The target was the MADF domain-containing protein of Cacopsylla melanoneura.

Target sequence: MEIHRESWRDPDQLVRLINEFKIRPILWDSTQENYFKNKKQRQTGLIEIASIFDTTIHDIDRRWRNLRTIYRRELKKVLEEGQNGRPVKVKWFPYPYMNAFLYRVCVKEQEQERGVQFLEDLVNVEIEVIHH

Starting antibody Fv, with VH and VL each numbered sequentially: VH: QVQLQESGPGLVEPSGTLSLTCAVSGGSLSRRYAWTWVRQTPGTGLEWIGEIASDGSTDYNPSLKSRVTISVDKSKNQFSLKLSSVIAADTAAYYCARFDFDDKYFDYWGQGTLVTVSS VL: DIQMTQSPSSLSASVGDRVSITCRASQNIFYKLNWYQQKPGKAPKLLINAQGELASGVPSRVSGSGSGTDFTLTISSLQSEDFATYYCQQDFDDPSTFGQGTKVEIK

All structures, and all verdicts on whether a mutation strengthened, weakened or maintained binding, came from computation rather than measurement.

## VH position 28

Alanine in place of VH Ser28, in CDR-H1, was predicted to leave binding essentially unchanged. The serine had only grazed target Gln112 and Glu113, whereas the alanine rested against Glu113. The hydroxyl apparently contributed little here, and the starting design was retained.

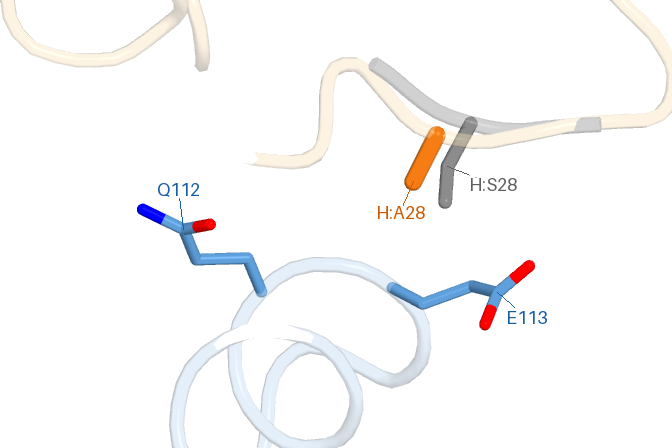
Alanine in place of VH Ser28 near target Gln112 and Glu113, with the old side chain gray, the new one orange and target residues blue. These views use one predicted model apiece and draw its polar contacts as dashes; the text counts only contacts that most of the models share.

## VH position 32

Phenylalanine in place of VH Arg32 was predicted to impair binding severely. The arginine had lain against target Arg72 despite their shared positive charge, and removing it might have seemed a relief. The variant could not be placed reliably on the target, so its contacts offered no explanation, and it was set aside.

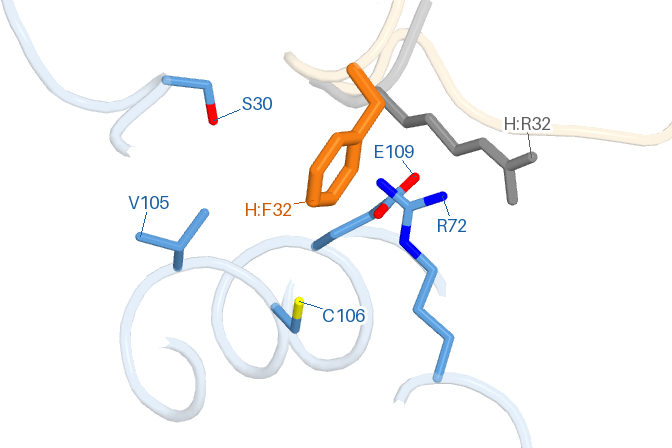
Phenylalanine in place of VH Arg32, with target Ser30, Arg72, Val105, Cys106 and Glu109.

## VH position 34 and VL position 30

A variant with proline in place of VH Ala34 and isoleucine in place of VL Phe30 ranked about level with the starting design. Proline packed against target Phe36, which alanine had scarcely reached, and VH Arg31 gained contact with target Ser30. Isoleucine, however, only brushed target Ile57, where the larger phenylalanine had covered Gln43, Ile47 and Ile57. Gains and losses may have cancelled, and neither mutation was kept.

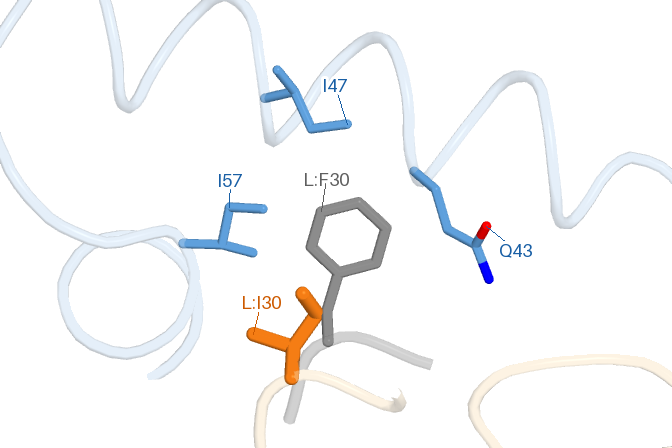
Isoleucine in place of VL Phe30, with target Gln43, Ile47 and Ile57.

## VH position 102

Glutamine in place of VH Asp102, in CDR-H3, was expected to hurt binding. The aspartate had formed salt bridges with target Arg68 and Arg72, and its backbone had hydrogen-bonded to Arg68. Glutamine still touched Arg68 and made a hydrogen bond to Arg72, but lost those stronger links. Pairing with the arginines seemed to outweigh any repulsion from nearby target Glu109, and the aspartate stayed.

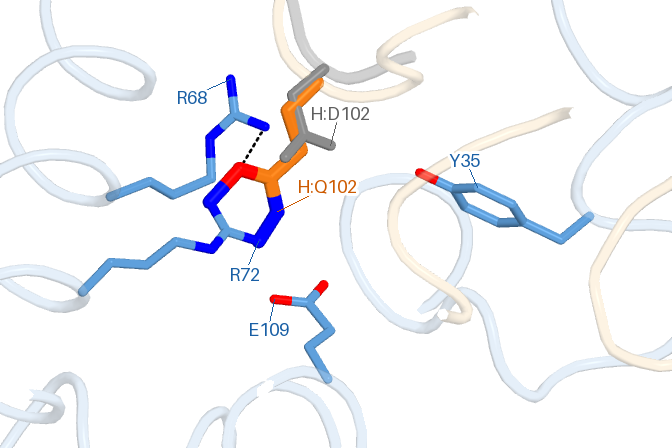
Glutamine in place of VH Asp102, with target Tyr35, Arg68, Arg72 and Glu109.

## VH position 102 and VL position 53

Asparagine in place of VH Asp102, together with valine in place of VL Glu53, ranked far worse. No dependable model of the complex emerged. The mutations removed the charges that had paired with target Arg68 and Arg72 and with Arg65, respectively. Leaving this basic patch short of acidic partners was a plausible cause, though the blame could not be divided. Both were discarded.

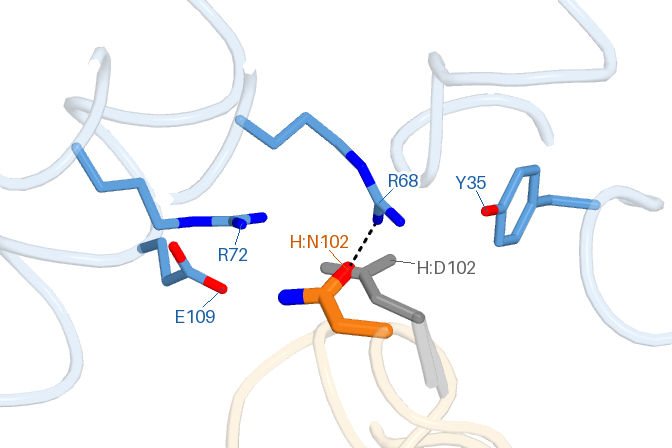
Asparagine in place of VH Asp102, with target Tyr35, Arg68, Arg72 and Glu109.

## VH positions 101 and 102 and VL position 91

Leucine in place of VH Phe101, proline in place of VH Asp102 and leucine in place of VL Asp91 were together predicted to diminish binding. Leucine 101 held on to target Tyr35 and Phe36 but no longer reached Arg42. Proline gave up the salt bridges to target Arg68 and Arg72, and leucine 91 lost the one to Lys39. VH Glu51 picked up target Lys39, and VL Lys32 hydrogen-bonded to target Gln43, but apparently neither made up the deficit. The starting design remained ahead.

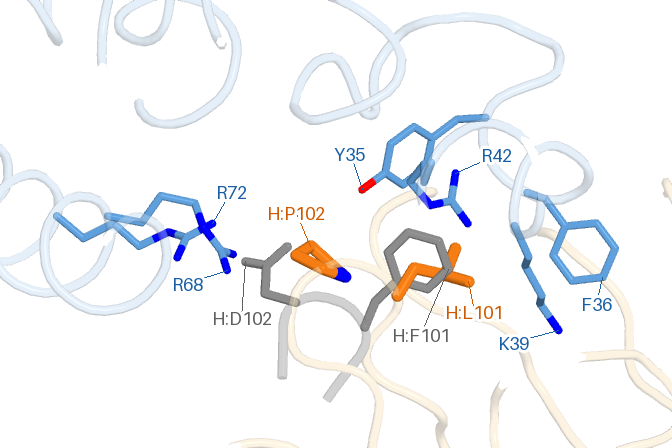
Proline in place of VH Asp102 and leucine in place of VH Phe101, with target Tyr35, Phe36, Lys39, Arg42, Arg68 and Arg72.

## VH positions 101 and 105 and VL positions 31 and 91

This variant carried tyrosine in place of VH Phe101, aspartate in place of VH Tyr105, glutamate in place of VL Tyr31 and glycine in place of VL Asp91. It ranked much worse and was dropped. Its position on the target was uncertain, leaving only the old contacts as a guide. VL Tyr31 had packed against target Ile57, His58 and Asp61 and hydrogen-bonded to Asp61, which a glutamate might repel. Glycine could not replace the salt bridge to target Lys39. VH Phe101 had also been well engaged, unlike Tyr105, and no single cause could be identified.

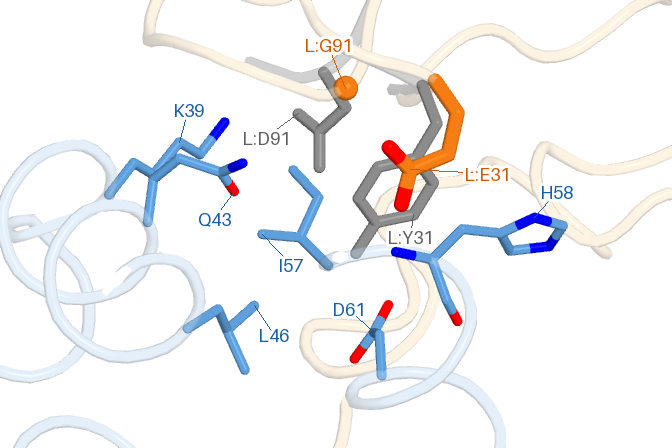
Glutamate in place of VL Tyr31 and glycine in place of VL Asp91, overlaid on the earlier design's pose, with target Lys39, Gln43, Leu46, Ile57, His58 and Asp61.

## VH position 59

Asparagine in place of VH Asp59, in CDR-H2, was predicted to improve binding. The aspartate had barely met target Phe36, whereas asparagine settled against Lys37, and VH Ser54 gained a hydrogen bond to target Gln112. Because this aspartate had formed no salt bridge, a neutral amide may have been easier to bury. The variant became the best design so far.

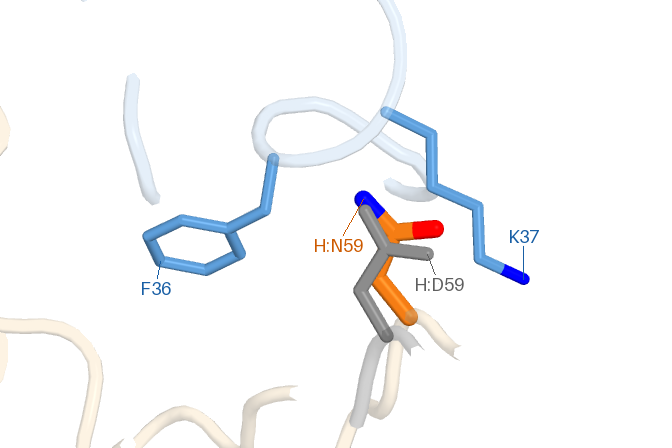
Asparagine in place of VH Asp59, with target Phe36 and Lys37.

## VH positions 28 and 31 and VL position 91

Alanine in place of VH Ser28, isoleucine in place of VH Arg31 and glutamate in place of VL Asp91 were jointly predicted to boost binding. Arginine had contacted target Ser30 and Thr31; isoleucine lay along Lys108, Glu109 and Gln112, keeping the backbone hydrogen bond to Gln112. Alanine still touched target Glu113, and glutamate preserved the salt bridge to Lys39, although the hydrogen bonds from VH positions 28 and 54 to target Gln112 disappeared.

Isoleucine may have suited the nonpolar stems of those long target side chains, but it was not tested alone. All three mutations were carried forward.

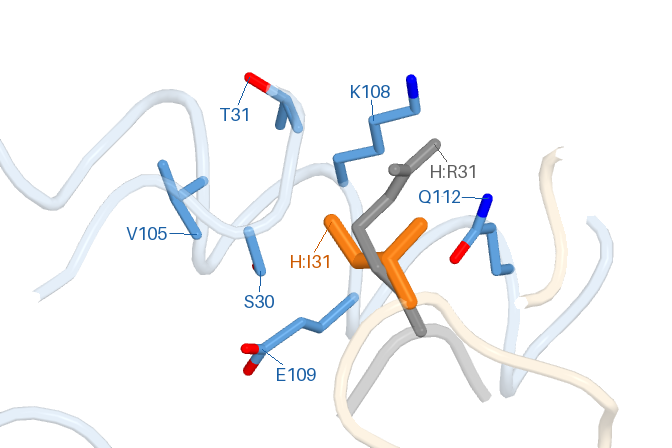
Isoleucine in place of VH Arg31, with target Ser30, Thr31, Val105, Lys108, Glu109 and Gln112.

## VH position 104 and VL positions 30, 32 and 91

Tyrosine in place of VH Lys104, isoleucine in place of VL Phe30, glycine in place of VL Lys32 and aspartate in place of VL Glu91 were predicted to diminish binding sharply. Isoleucine kept contact with target Ile57, and aspartate with Lys39. Tyrosine removed a positive charge near target Arg42 but hardly touched the target, while glycine lost the lysine's faint contacts.

Elsewhere, VL Tyr31 lost its packing on target His58 and its hydrogen bond to Asp61, and VH Asp103 stopped packing against target Arg65. The lysines may therefore have helped position their neighbors. None of these mutations was adopted.

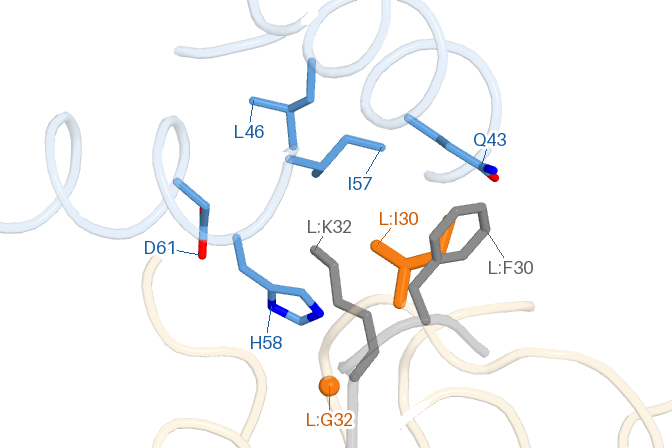
Isoleucine in place of VL Phe30 and glycine in place of VL Lys32, with target Gln43, Leu46, Ile57, His58 and Asp61.

## VH positions 28 and 55

With histidine in place of VH Ala28 and serine in place of VH Asp55, predicted binding scarcely moved. Histidine exchanged contact with target Glu113 for Gln112 and Gly115, and neither residue at VH position 55 engaged the target consistently. Both sites seemed tolerant, and the best design so far stood.

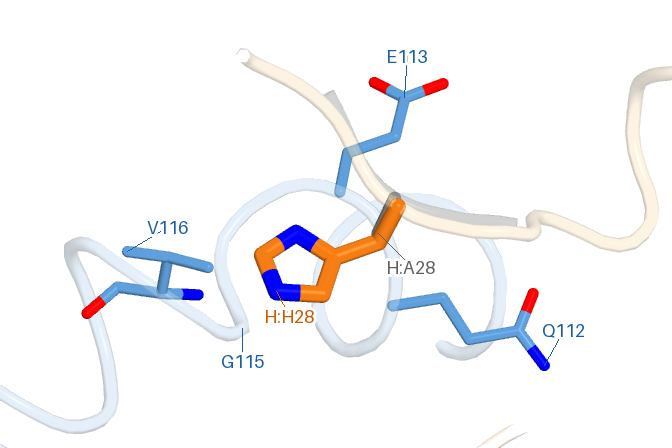
Histidine in place of VH Ala28, with target Gln112, Glu113, Gly115 and Val116.

## VH positions 34 and 54

Proline in place of VH Ala34 and tyrosine in place of VH Ser54 were expected to help binding. Proline again packed against target Phe36, and the tyrosine ring lay on Gln112, which serine had only skimmed. VH Phe101 also regained contact with target Arg42. Both larger side chains seemed to fill unused space, though their contributions could not be separated. The pair joined the best design so far.

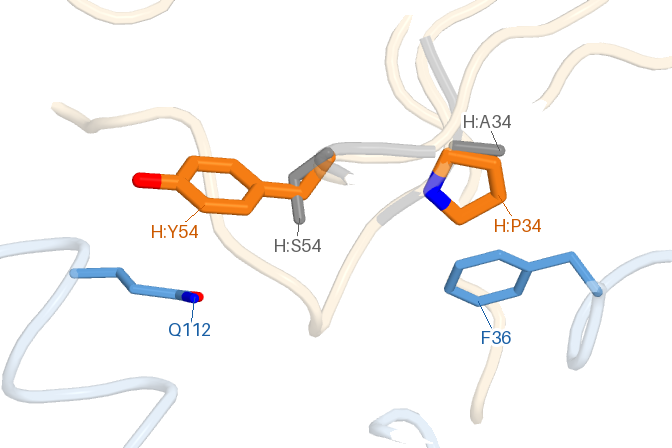
Proline in place of VH Ala34 and tyrosine in place of VH Ser54, with target Phe36 and Gln112.

## VH position 55 and VL positions 52, 91 and 92

A variant combining serine in place of VH Asp55, serine in place of VL Gly52, aspartate in place of VL Glu91 and tyrosine in place of VL Phe92 ranked better. Aspartate restored a salt bridge to target Lys39, from which the glutamate had drifted. Tyrosine packed on target Gln43 as phenylalanine had, and the serines made only glancing contacts, with Glu33 and His58 respectively.

VL Glu53 gained a hydrogen bond to target His58, and VH Ile31 reached target Thr31, while VL Gln51 lost hydrogen bonds to target His58 and Asp61 and contact with Arg65. These mixed changes pointed to no single cause. All four mutations were kept.

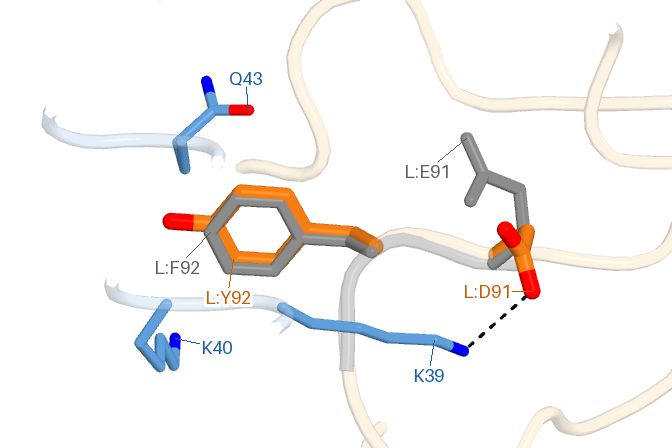
Tyrosine in place of VL Phe92 and aspartate in place of VL Glu91, with target Lys39, Lys40 and Gln43.

## VH position 103

Glutamine in place of VH Asp103 made no clear difference to predicted binding. It still packed against target Arg65 and traded the salt bridge for hydrogen bonds to Arg65 and Thr69, while VL Asp93 lost its salt bridge to target Lys40. The new hydrogen bonds may have compensated. The aspartate was retained.

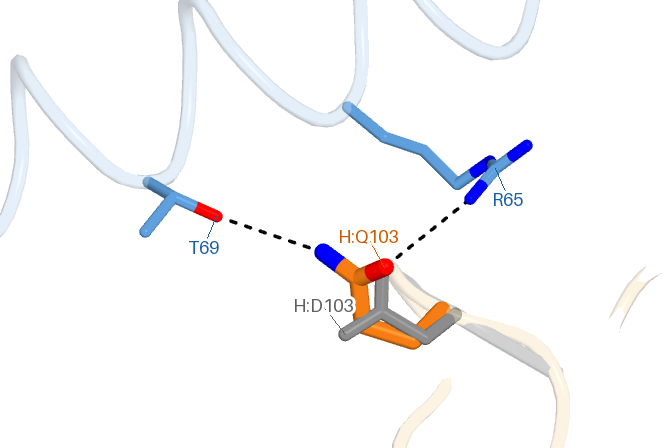
Glutamine in place of VH Asp103, with target Arg65 and Thr69.

## The final design and the target's preferences

The best design overall ranked far better than the start and had a confidently modelled interface. It carried Ala28, Ile31, Pro34, Tyr54, Ser55 and Asn59 in VH, and Ser52 and Tyr92 in VL.

Final sequence: VH: QVQLQESGPGLVEPSGTLSLTCAVSGGALSIRYPWTWVRQTPGTGLEWIGEIAYSGSTNYNPSLKSRVTISVDKSKNQFSLKLSSVIAADTAAYYCARFDFDDKYFDYWGQGTLVTVSS VL: DIQMTQSPSSLSASVGDRVSITCRASQNIFYKLNWYQQKPGKAPKLLINAQSELASGVPSRVSGSGSGTDFTLTISSLQSEDFATYYCQQDYDDPSTFGQGTKVEIK

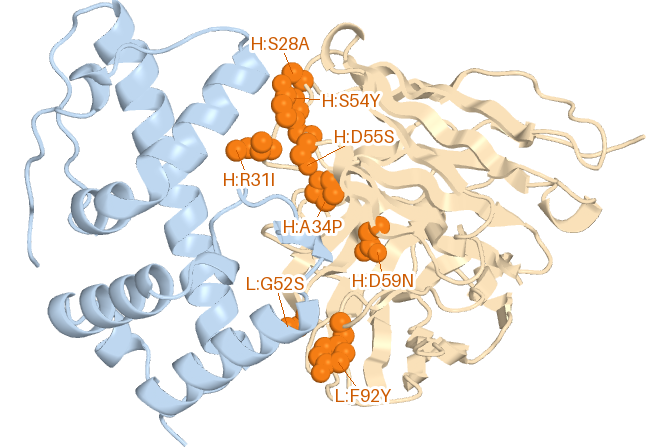
The final complex, with the target pale blue, the binder pale orange and side chains that differ from the start as orange spheres.

The predictions favored acidic side chains facing the target's basic residues, most clearly VH Asp102 against Arg68 and Arg72. VL Glu53 paired with target Arg65, VL Asp91 and Asp94 with Lys39, and VL Asp93 with Lys40. Charge was not needed everywhere: VH position 103 tolerated glutamine, and position 59 did better with asparagine beside target Lys37.

Nonpolar and aromatic packing carried much of the remainder. VH Phe101 and Pro34 met target Phe36, VH Ile31 and Tyr54 met the helix around Gln112, VL Tyr31 covered Ile57, His58 and Asp61, and an aromatic ring at VL position 92 rested on Gln43.

The predictions argued against neutralizing VH Asp102 or putting phenylalanine at VH position 32. Less certainly, since these changes came only in combinations, they also disfavored removing the acids at VL positions 53 and 91, making VL position 31 acidic, or replacing VH Lys104 and VL Lys32.